Scientist: The target is the SWIM-type domain-containing protein from Halobacteria, possibly one domain of it: MSSESIQPDVEPRTVRAATEHMTVIEEAPALFSVTTQSGSEYTVDLREGVCSCHDYRNREPEGGCKHLRRTRMEVGQVDVETLTAELERTASELEMSAEQLEQKAQNFNEEASSLEAAIDRLQEVAR
The starting binder, a minibinder of 85 residues: DELEKKIEEFEKKLKAFFEKFGLPKDIFKMLFRFFKYYVKKYGKPDRFFRYADNVIRQLIEDSGEDAEEIRKEWEKLVEEVKKEF

Structure prediction before any mutation:
Amino acid sequence: MSSESIQPDVEPRTVRAATEHMTVIEEAPALFSVTTQSGSEYTVDLREGVCSCHDYRNREPEGGCKHLRRTRMEVGQVDVETLTAELERTASELEMSAEQLEQKAQNFNEEASSLEAAIDRLQEVAR
Amino acid sequence: DELEKKIEEFEKKLKAFFEKFGLPKDIFKMLFRFFKYYVKKYGKPDRFFRYADNVIRQLIEDSGEDAEEIRKEWEKLVEEVKKEF
Repeated sequence: MSSESIQPDVEPRTVRAATEHMTVIEEAPALFSVTTQSGSEYTVDLREGVCSCHDYRNREPEGGCKHLRRTRMEVGQVDVETLTAELERTASELEMSAEQLEQKAQNFNEEASSLEAAIDRLQEVAR
Repeated sequence: DELEKKIEEFEKKLKAFFEKFGLPKDIFKMLFRFFKYYVKKYGKPDRFFRYADNVIRQLIEDSGEDAEEIRKEWEKLVEEVKKEF
């Protein structure tokens, strides 16, 4: 049995930073308020690379939490060409994974149909 | 001058608060930088405390059994500092 799943090789925090709705407002020099879709507000210090969020405080992820990453994107502290290429590659990998899963699902459906047919035949013989 | 003395007094109080509860030093530094900016710009700390209250609430989420004590001590610190302005 294979427990392997097709997973994209992507940093989830970068994807979330790029795709999630966040409102970033500079409240003081290099100090930002980041409000998420849920209405939660976090404070980001770009000078020191600090955020008030749980992820930053407890996991200290390499490259920063999604709020730090998003704030850097908003102020132009990221290499757009490199980020775009990474996101395009990630999207392609996800599309390939989705295609493979669709094929697996089709194979399961075919196998289930074969079993139902076999059950029908066995029931016919037993009668 | 008088403003600078008030800023120094706040730094000591905030630092002591963070140390008492083992709160992160980098968050202390961030908040103090916010405080200095807002007090120098607006002459009083009220707008700073809007942000600081939210940050402390977030730190409390991680504190478990100490959360209520931290909140009460913070509210006391806020009251003391606001009286000075």
Every structure and every binding effect discussed here is computed; nothing has been measured.

Scientist: Round one makes four changes together: Met30→Leu and Arg33→Glu on helix 2, Gln58→Met and Leu59→Asp on helix 3. Met30 packs against the target's Thr43 and Asp45. Arg33 hydrogen-bonds to the backbone of Pro29, packs on Leu31 and Arg47, and pairs with Asp45, despite Arg47's like charge nearby. Gln58's side chain hydrogen-bonds to Ser52 and the backbone of Glu41 and packs on Tyr42, while its own backbone hydrogen-bonds to Arg57. Leu59 packs on Arg57. Is this set an upgrade?

Colleague: No, a downgrade, and a large one by prediction. The parent stays as it was. The variant has no trustworthy predicted placement, so there are no new contacts to read. Glu33 would put a negative charge where Arg33 met the target's Asp45, which may contribute, but four changes at once can't be separated.

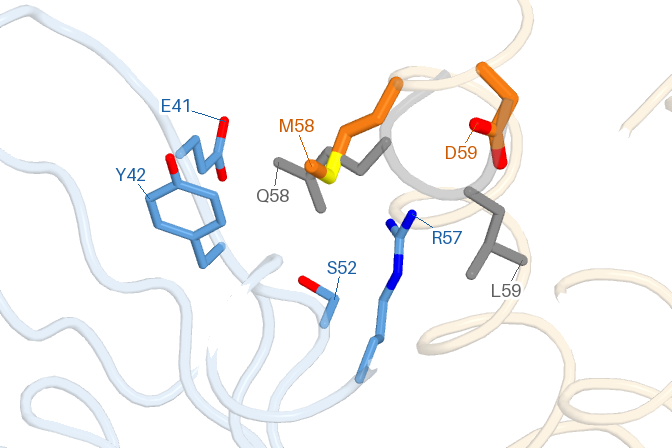
Gln58→Met and Leu59→Asp, with the old side chains in gray, the new in orange, and the target's Glu41, Tyr42, Ser52 and Arg57 in blue. In every panel, a dashed line is a polar contact in that particular model; only those that persist from model to model count as bonds in the text.

Scientist: Now one change on helix 3, Asp62→Tyr. Asp62 hydrogen-bonds to the target's His54 and Asn58 and forms a salt bridge with Arg57. I'd welcome your opinion on whether it pushes the affinity of the binder up or down.

Colleague: Down, and far down, in the predictions; the parent is unchanged. Tyr62 packs on His54, but the other contacts go. The likely reason is charge: tyrosine can't replace aspartate's salt bridge with Arg57.

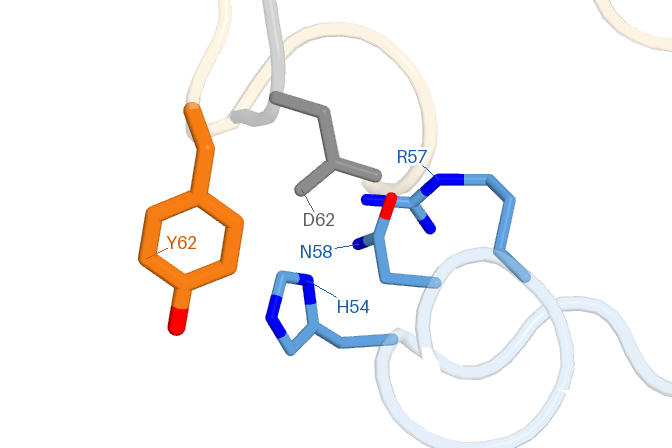
Asp62→Tyr beside the target's His54, Arg57 and Asn58.

Scientist: Back on helix 2, Tyr37 packs on the target's Ala28 and Pro29. Could Tyr37→Arg weaken the interaction with the target?

Colleague: Yes, it likely weakens it a great deal, so we keep the parent. The whole binder is modelled in a different pose, with Arg37 forming a salt bridge to Glu48 and a hydrogen bond to that residue's backbone. Probably a charged side chain suits Ala28 and Pro29 less well than an aromatic one, and the new salt bridge doesn't make up for it.

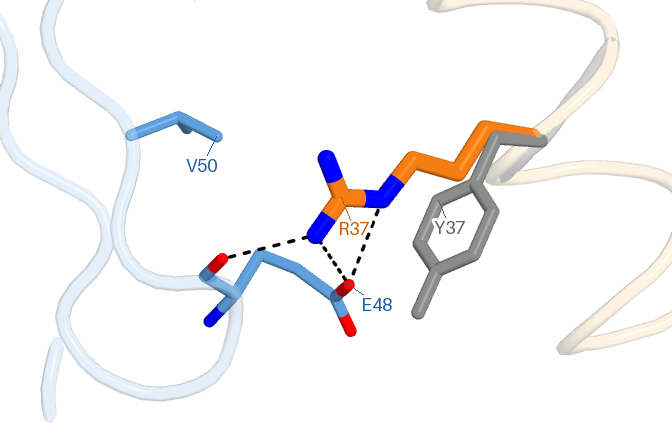
Tyr37→Arg, with the old binder laid onto the new pose, and the target's Glu48 and Val50.

Scientist: Next, Asn54→Tyr on helix 3. The asparagine side chain hydrogen-bonds to the backbone of the target's Glu41. Is the change an upgrade?

Colleague: No, it's predicted to be a downgrade, again a large one. The parent stands. No reliable pose emerges, so Tyr54's contacts are unknown. Tyrosine is much bulkier than asparagine, and there may be no room for it.

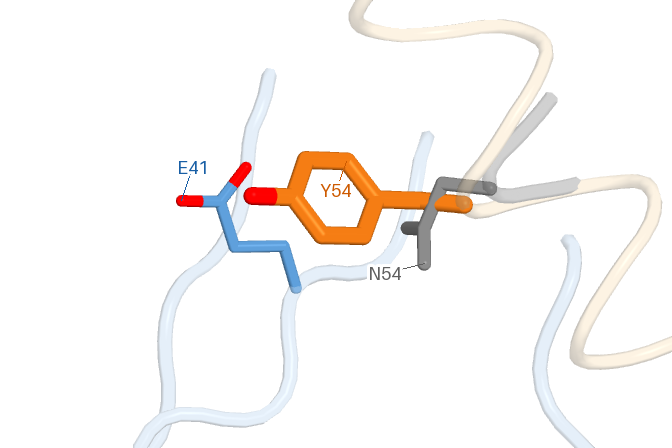
Asn54→Tyr near the target's Glu41.

Scientist: Arg33→Ile, alone this time. In the parent, Arg33 still has its salt bridge with the target's Asp45, its hydrogen bond to Pro29's backbone, and its packing on Leu31 and Arg47. Does the change push affinity up or down, in your opinion?

Colleague: Down, by a wide margin in the predictions, and the parent holds. The interface is no longer placed with confidence. Isoleucine can pack, but it has no charge for Asp45 and no polar group for Pro29's backbone, which is the probable cause. Here a single change at position 33 is enough to do the damage.

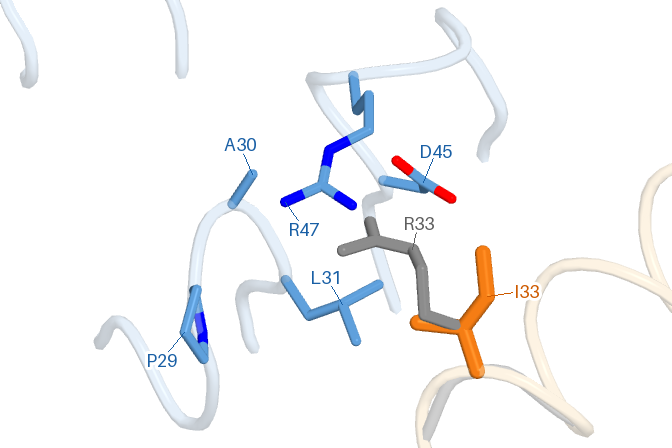
Arg33→Ile, laid onto the earlier design's pose, with the target's Pro29, Ala30, Leu31, Asp45 and Arg47.

Scientist: Val55, on helix 3, packs on the target's Ser52. Could Val55→Tyr weaken the interaction?

Colleague: Yes, the predictions have it much weaker, and the parent remains. They give no dependable position for Tyr55. Size is the simplest explanation: a large ring replaces a compact side chain.

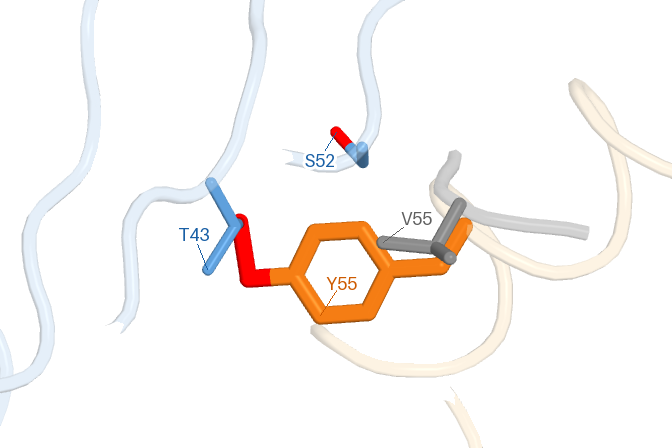
Val55→Tyr with the target's Thr43 and Ser52.

Scientist: Then the same position in the other direction, Val55→Ala, which trims that packing on Ser52. An upgrade?

Colleague: No, a downgrade by prediction, though a smaller one than with tyrosine. The parent stays. Ala55 has only slight contact with Ser52, and the binder's Met30 picks up packing on the target's Val50. Alanine is probably too small to fill the space valine did.

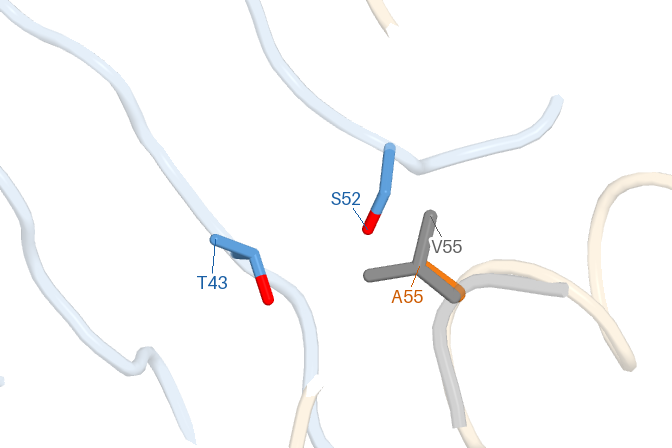
Val55→Ala with the target's Thr43 and Ser52.

Scientist: Tyr51, on helix 3, both packs on the target's Glu27 and hydrogen-bonds to it. What does Tyr51→Ile do to affinity, up or down?

Colleague: Up, according to the predictions, so the Ile51 design becomes the new parent. Ile51 still packs on Glu27, but the hydrogen bond is gone. The listed contacts don't explain the gain; they only suggest that the hydrogen bond wasn't essential.

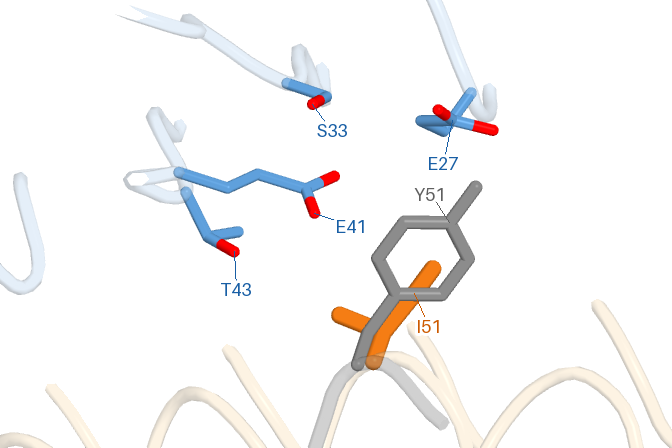
Tyr51→Ile with the target's Glu27, Ser33, Glu41 and Thr43.

Scientist: On that parent, four changes: Asp26→Phe, Met30→Phe and Tyr37→Trp on helix 2, and Gln58→Glu on helix 3. Asp26 packs on the target's Val50 and Tyr56 and hydrogen-bonds to Tyr56. Met30, Tyr37 and Gln58 have the contacts already described. Could this set weaken the interaction?

Colleague: Yes, it is expected to weaken it severely, and the Ile51 parent is kept. Phe26 packs on Val50, Tyr56 and Arg57; Phe30 on Leu31, Thr43, Asp45 and Val50; Trp37 still on Ala28 and Pro29. But Glu58 keeps only its packing on Tyr42, and the binder's Tyr38 and Asp62 lose hydrogen bonds to Glu27's backbone and to Asn58. The added aromatic packing seemingly doesn't repay the lost polar contacts, though the set can't be split.

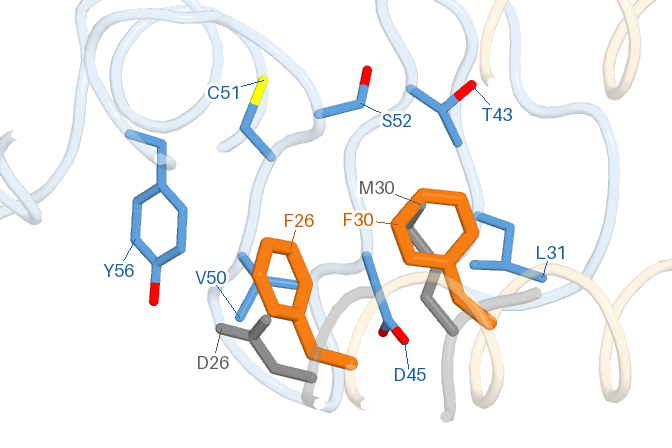
Met30→Phe and Asp26→Phe with the target's Leu31, Thr43, Asp45, Val50, Cys51, Ser52 and Tyr56.

Scientist: Lys29→Arg, on helix 2. Lys29 has no steady contact with the target. Is it an upgrade?

Colleague: No, more of a sidegrade: predicted binding is about the same, and the parent isn't replaced. Arg29 has no steady contact either, and the positive charge is retained, so little change is unsurprising.

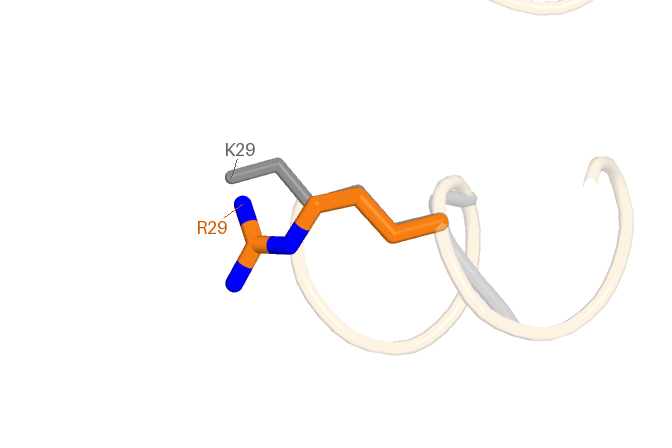
Lys29→Arg, with no target residue close enough to be drawn.

Scientist: Four more together: Ile27→Ser and Tyr37→Met on helix 2, Gln58→Leu and Asp62→Ala on helix 3. Ile27 only grazes the target's Val50, Cys51 and Ser52; the other three hold their usual contacts with Ala28 and Pro29, with Glu41, Tyr42, Ser52 and Arg57, and with His54, Arg57 and Asn58. Up or down?

Colleague: Down, steeply, in the predictions, with the parent unchanged. The complex can't be placed reliably. Leu58 and Ala62 both give up polar side chains at polar contacts, a plausible cause, but no one change can be singled out.

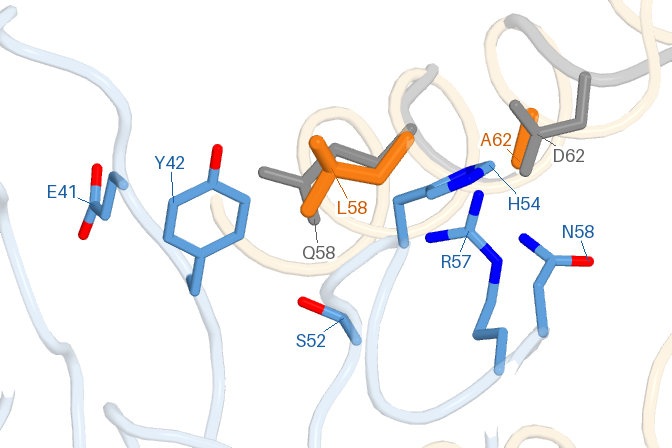
Gln58→Leu and Asp62→Ala, laid onto the earlier design's pose, with the target's Glu41, Tyr42, Ser52, His54, Arg57 and Asn58.

Scientist: Another set: Pro24→Met in a loop, Lys29→Arg and Tyr38→His on helix 2, and Asp66→Lys on helix 4. Only Tyr38 has a steady contact, a hydrogen bond to the backbone of the target's Glu27. Could these weaken the interaction?

Colleague: Unlikely; together they should strengthen it, and this design is the new parent. Met24 now packs on the target's Tyr56 and Arg57, and the binder's Glu61 gains a salt bridge with Arg57. His38 just brushes Glu27, Asp62 loses its hydrogen bond to His54, and Arg29 and Lys66 have no steady contact. Met24's new packing may help, but the credit belongs to the set.

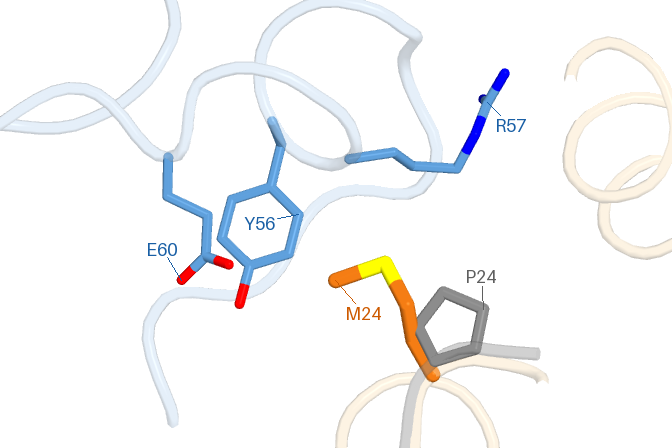
Pro24→Met with the target's Tyr56, Arg57 and Glu60.

Scientist: On this parent, Gln58→Glu alone. Gln58 still hydrogen-bonds to Ser52 and Glu41's backbone, packs on Tyr42, and uses its backbone to reach Arg57. An upgrade?

Colleague: No, a downgrade in the predictions, so the parent stays. Glu58 keeps the Tyr42 packing and the backbone hydrogen bond, and adds a salt bridge with Arg57. It loses the side-chain hydrogen bonds to Ser52 and Glu41's backbone, while the binder's Glu61 loses its own salt bridge with Arg57. A negative charge near the target's Glu41 is probably unwelcome.

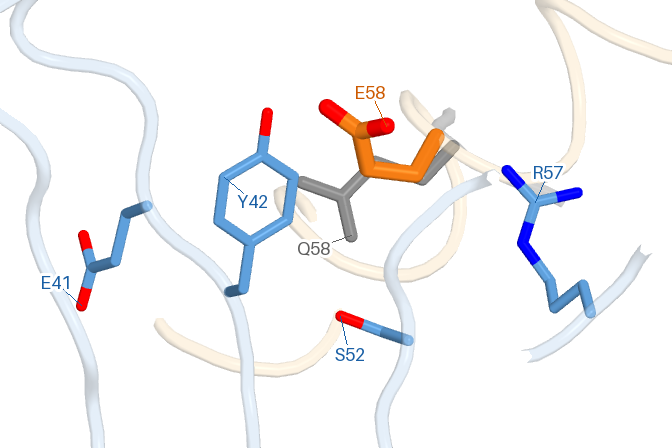
Gln58→Glu with the target's Glu41, Tyr42, Ser52 and Arg57.

Scientist: Ile60→Arg, on helix 3, where Ile60 has no steady target contact. Which way does affinity go?

Colleague: Neither direction, it seems; the predicted effect is about nil, and the parent is kept. Arg60 makes no steady contact either, which fits.

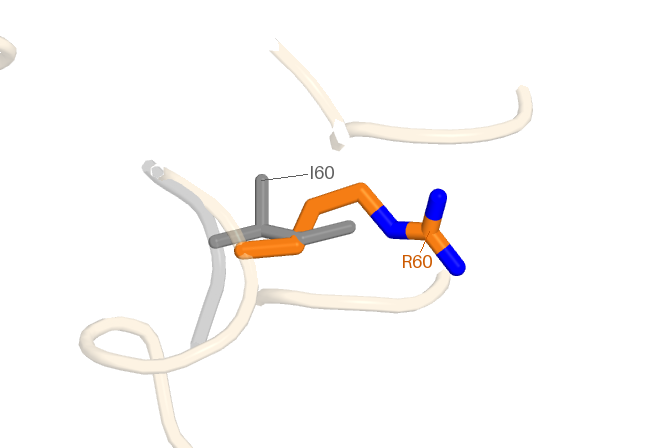
Ile60→Arg, with no target residue close enough to be drawn.

Scientist: Four at once: Ile27→Glu on helix 2, with Val55→Ser, Leu59→Ile and Asp62→Gln on helix 3. In this parent Ile27 packs on the target's Arg57, Val55 packs on Ser52, Leu59 lightly touches Arg57, and Asp62 has its salt bridge with Arg57 and a hydrogen bond to Asn58. Could they weaken the interaction?

Colleague: Yes, very likely, and by a lot in the predictions. The parent remains. No pose is firm enough to show new contacts. Gln62 lacks the charge that paired with Arg57, which may matter, but the effects can't be untangled.

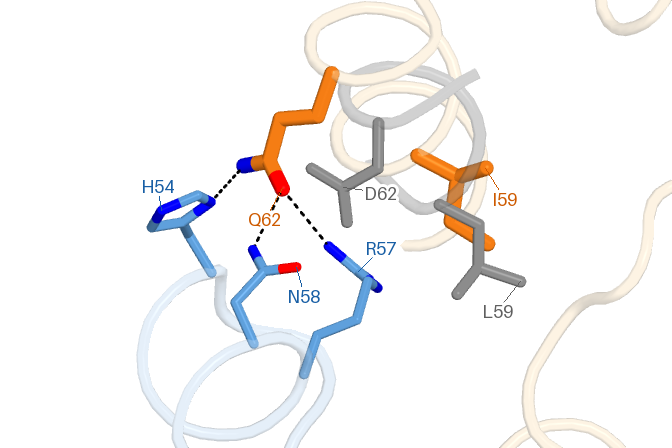
Asp62→Gln and Leu59→Ile with the target's His54, Arg57 and Asn58.

Scientist: Asn54→His, at the position that hydrogen-bonds to Glu41's backbone. Is it an upgrade?

Colleague: No, a downgrade by prediction, if a milder one than tyrosine there. We hold on to the parent. His54 hardly contacts the target's Glu41, and the binder's Asp26 stops packing on Tyr56. Histidine is polar too, but its bulkier ring apparently doesn't replace the asparagine's contact.

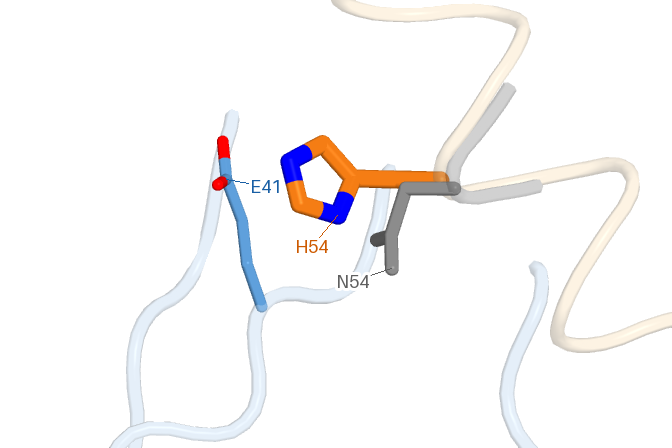
Asn54→His near the target's Glu41.

Scientist: Next come Ile27→Asp, Arg33→Asn and Phe34→Val on helix 2, plus Glu61→Tyr on helix 3. Ile27 packs on the target's Arg57, Glu61 forms a salt bridge with it, Phe34 packs on Glu27, Ala28 and Leu31, and Arg33 has its full set of contacts around Asp45. Up or down?

Colleague: Down, heavily, in the predictions; no change of parent. The binding pose isn't confidently resolved. Asn33 has no charge to pair with Asp45, a likely contributor, though the other three changes may matter too.

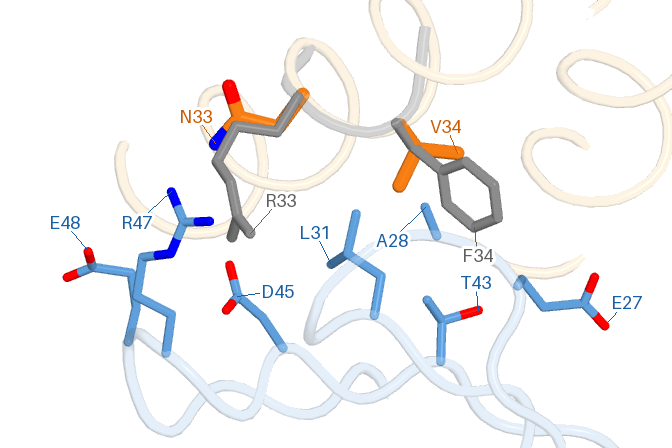
Arg33→Asn and Phe34→Val, laid onto the earlier design's pose, with the target's Glu27, Ala28, Leu31, Thr43, Asp45, Arg47 and Glu48.

Scientist: Glu61→Gln by itself removes the charge that pairs with the target's Arg57. Could it weaken the interaction?

Colleague: Unlikely; predicted binding stays similar, and the parent carries on. Gln61 has only a faint contact with Arg57, and Asp26's packing on Tyr56 disappears. Perhaps this salt bridge adds little because Asp62 also pairs with Arg57.

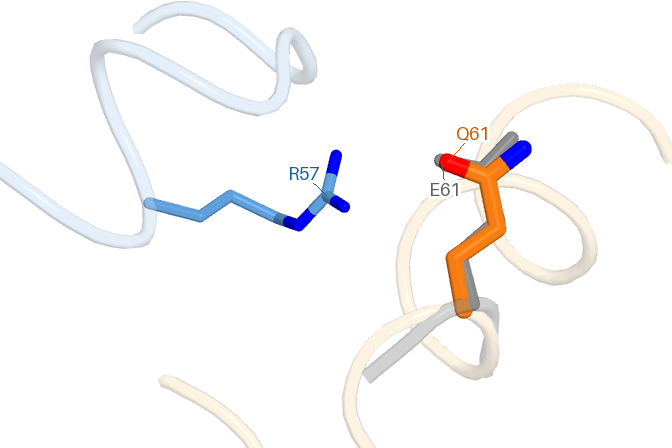
Glu61→Gln with the target's Arg57.

Scientist: Asp26→Pro and Tyr37→Asn on helix 2, with Val55→Ile and Glu61→Ile on helix 3. Asp26 packs on the target's Val50 and Tyr56 and hydrogen-bonds to Tyr56; Tyr37 packs on Ala28 and Pro29, Val55 on Ser52, and Glu61 pairs with Arg57. An upgrade?

Colleague: No, a downgrade, and a big one by prediction. The parent survives. The new contacts can't be read with any confidence. Proline tends to disrupt helices, so Pro26 is a suspect, but not an isolated one.

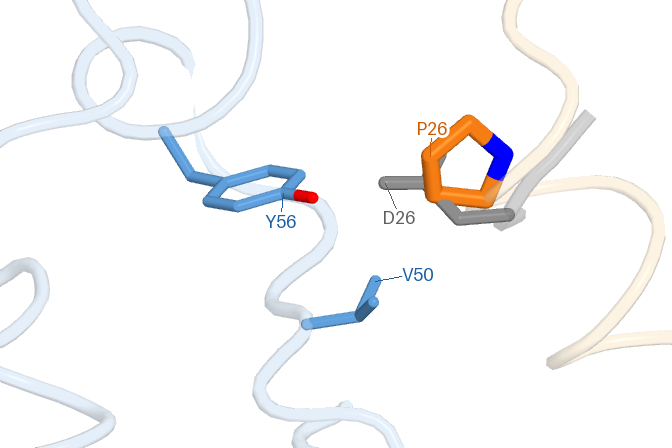
Asp26→Pro with the target's Val50 and Tyr56.

Scientist: So which design is the overall best?

Colleague: The one from the round with Pro24→Met, Lys29→Arg, Tyr38→His and Asp66→Lys, which also carries Tyr51→Ile. It is predicted to bind better than the start: DELEKKIEEFEKKLKAFFEKFGLMKDIFRMLFRFFKYHVKKYGKPDRFFRIADNVIRQLIEDSGEKAEEIRKEWEKLVEEVKKEF

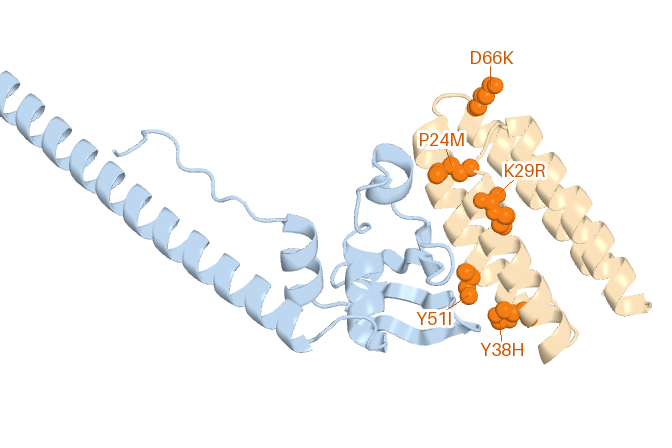
The whole final complex, target in pale blue and binder in pale orange, with side chains that differ from the start as orange spheres.

Scientist: What does this target want from a binder?

Colleague: The predictions favor a positive residue at 33, facing the target's Asp45 and Pro29: isoleucine alone fails badly, and glutamate and asparagine fail within sets. They favor a negative one at 62 for Arg57; tyrosine alone does badly there, and alanine and glutamine sit in losing sets. Position 61 is more forgiving, since glutamine does about as well as glutamate.

Gln58 and Asn54 look best left as neutral, polar side chains near Glu41. Glutamate at 58 costs something, as does histidine at 54, and tyrosine at 54 costs far more. Position 55 favors valine's middling size against Ser52: alanine is worse and tyrosine much worse.

At 37, avoid arginine beside Ala28 and Pro29. Tyrosine is the safe choice; tryptophan keeps the packing but was only tried in a losing set. At 51, isoleucine is favored over tyrosine against Glu27.

Some questions stay open. Met24 packs on Tyr56 and Arg57, but its share of the gain is unknown. Positions 26, 27, 30 and 34 also touch the target, yet were changed only in losing sets, so keeping them is caution rather than proof. Positions 29 and 60, away from the target, tolerate the single changes tried and offer little to gain.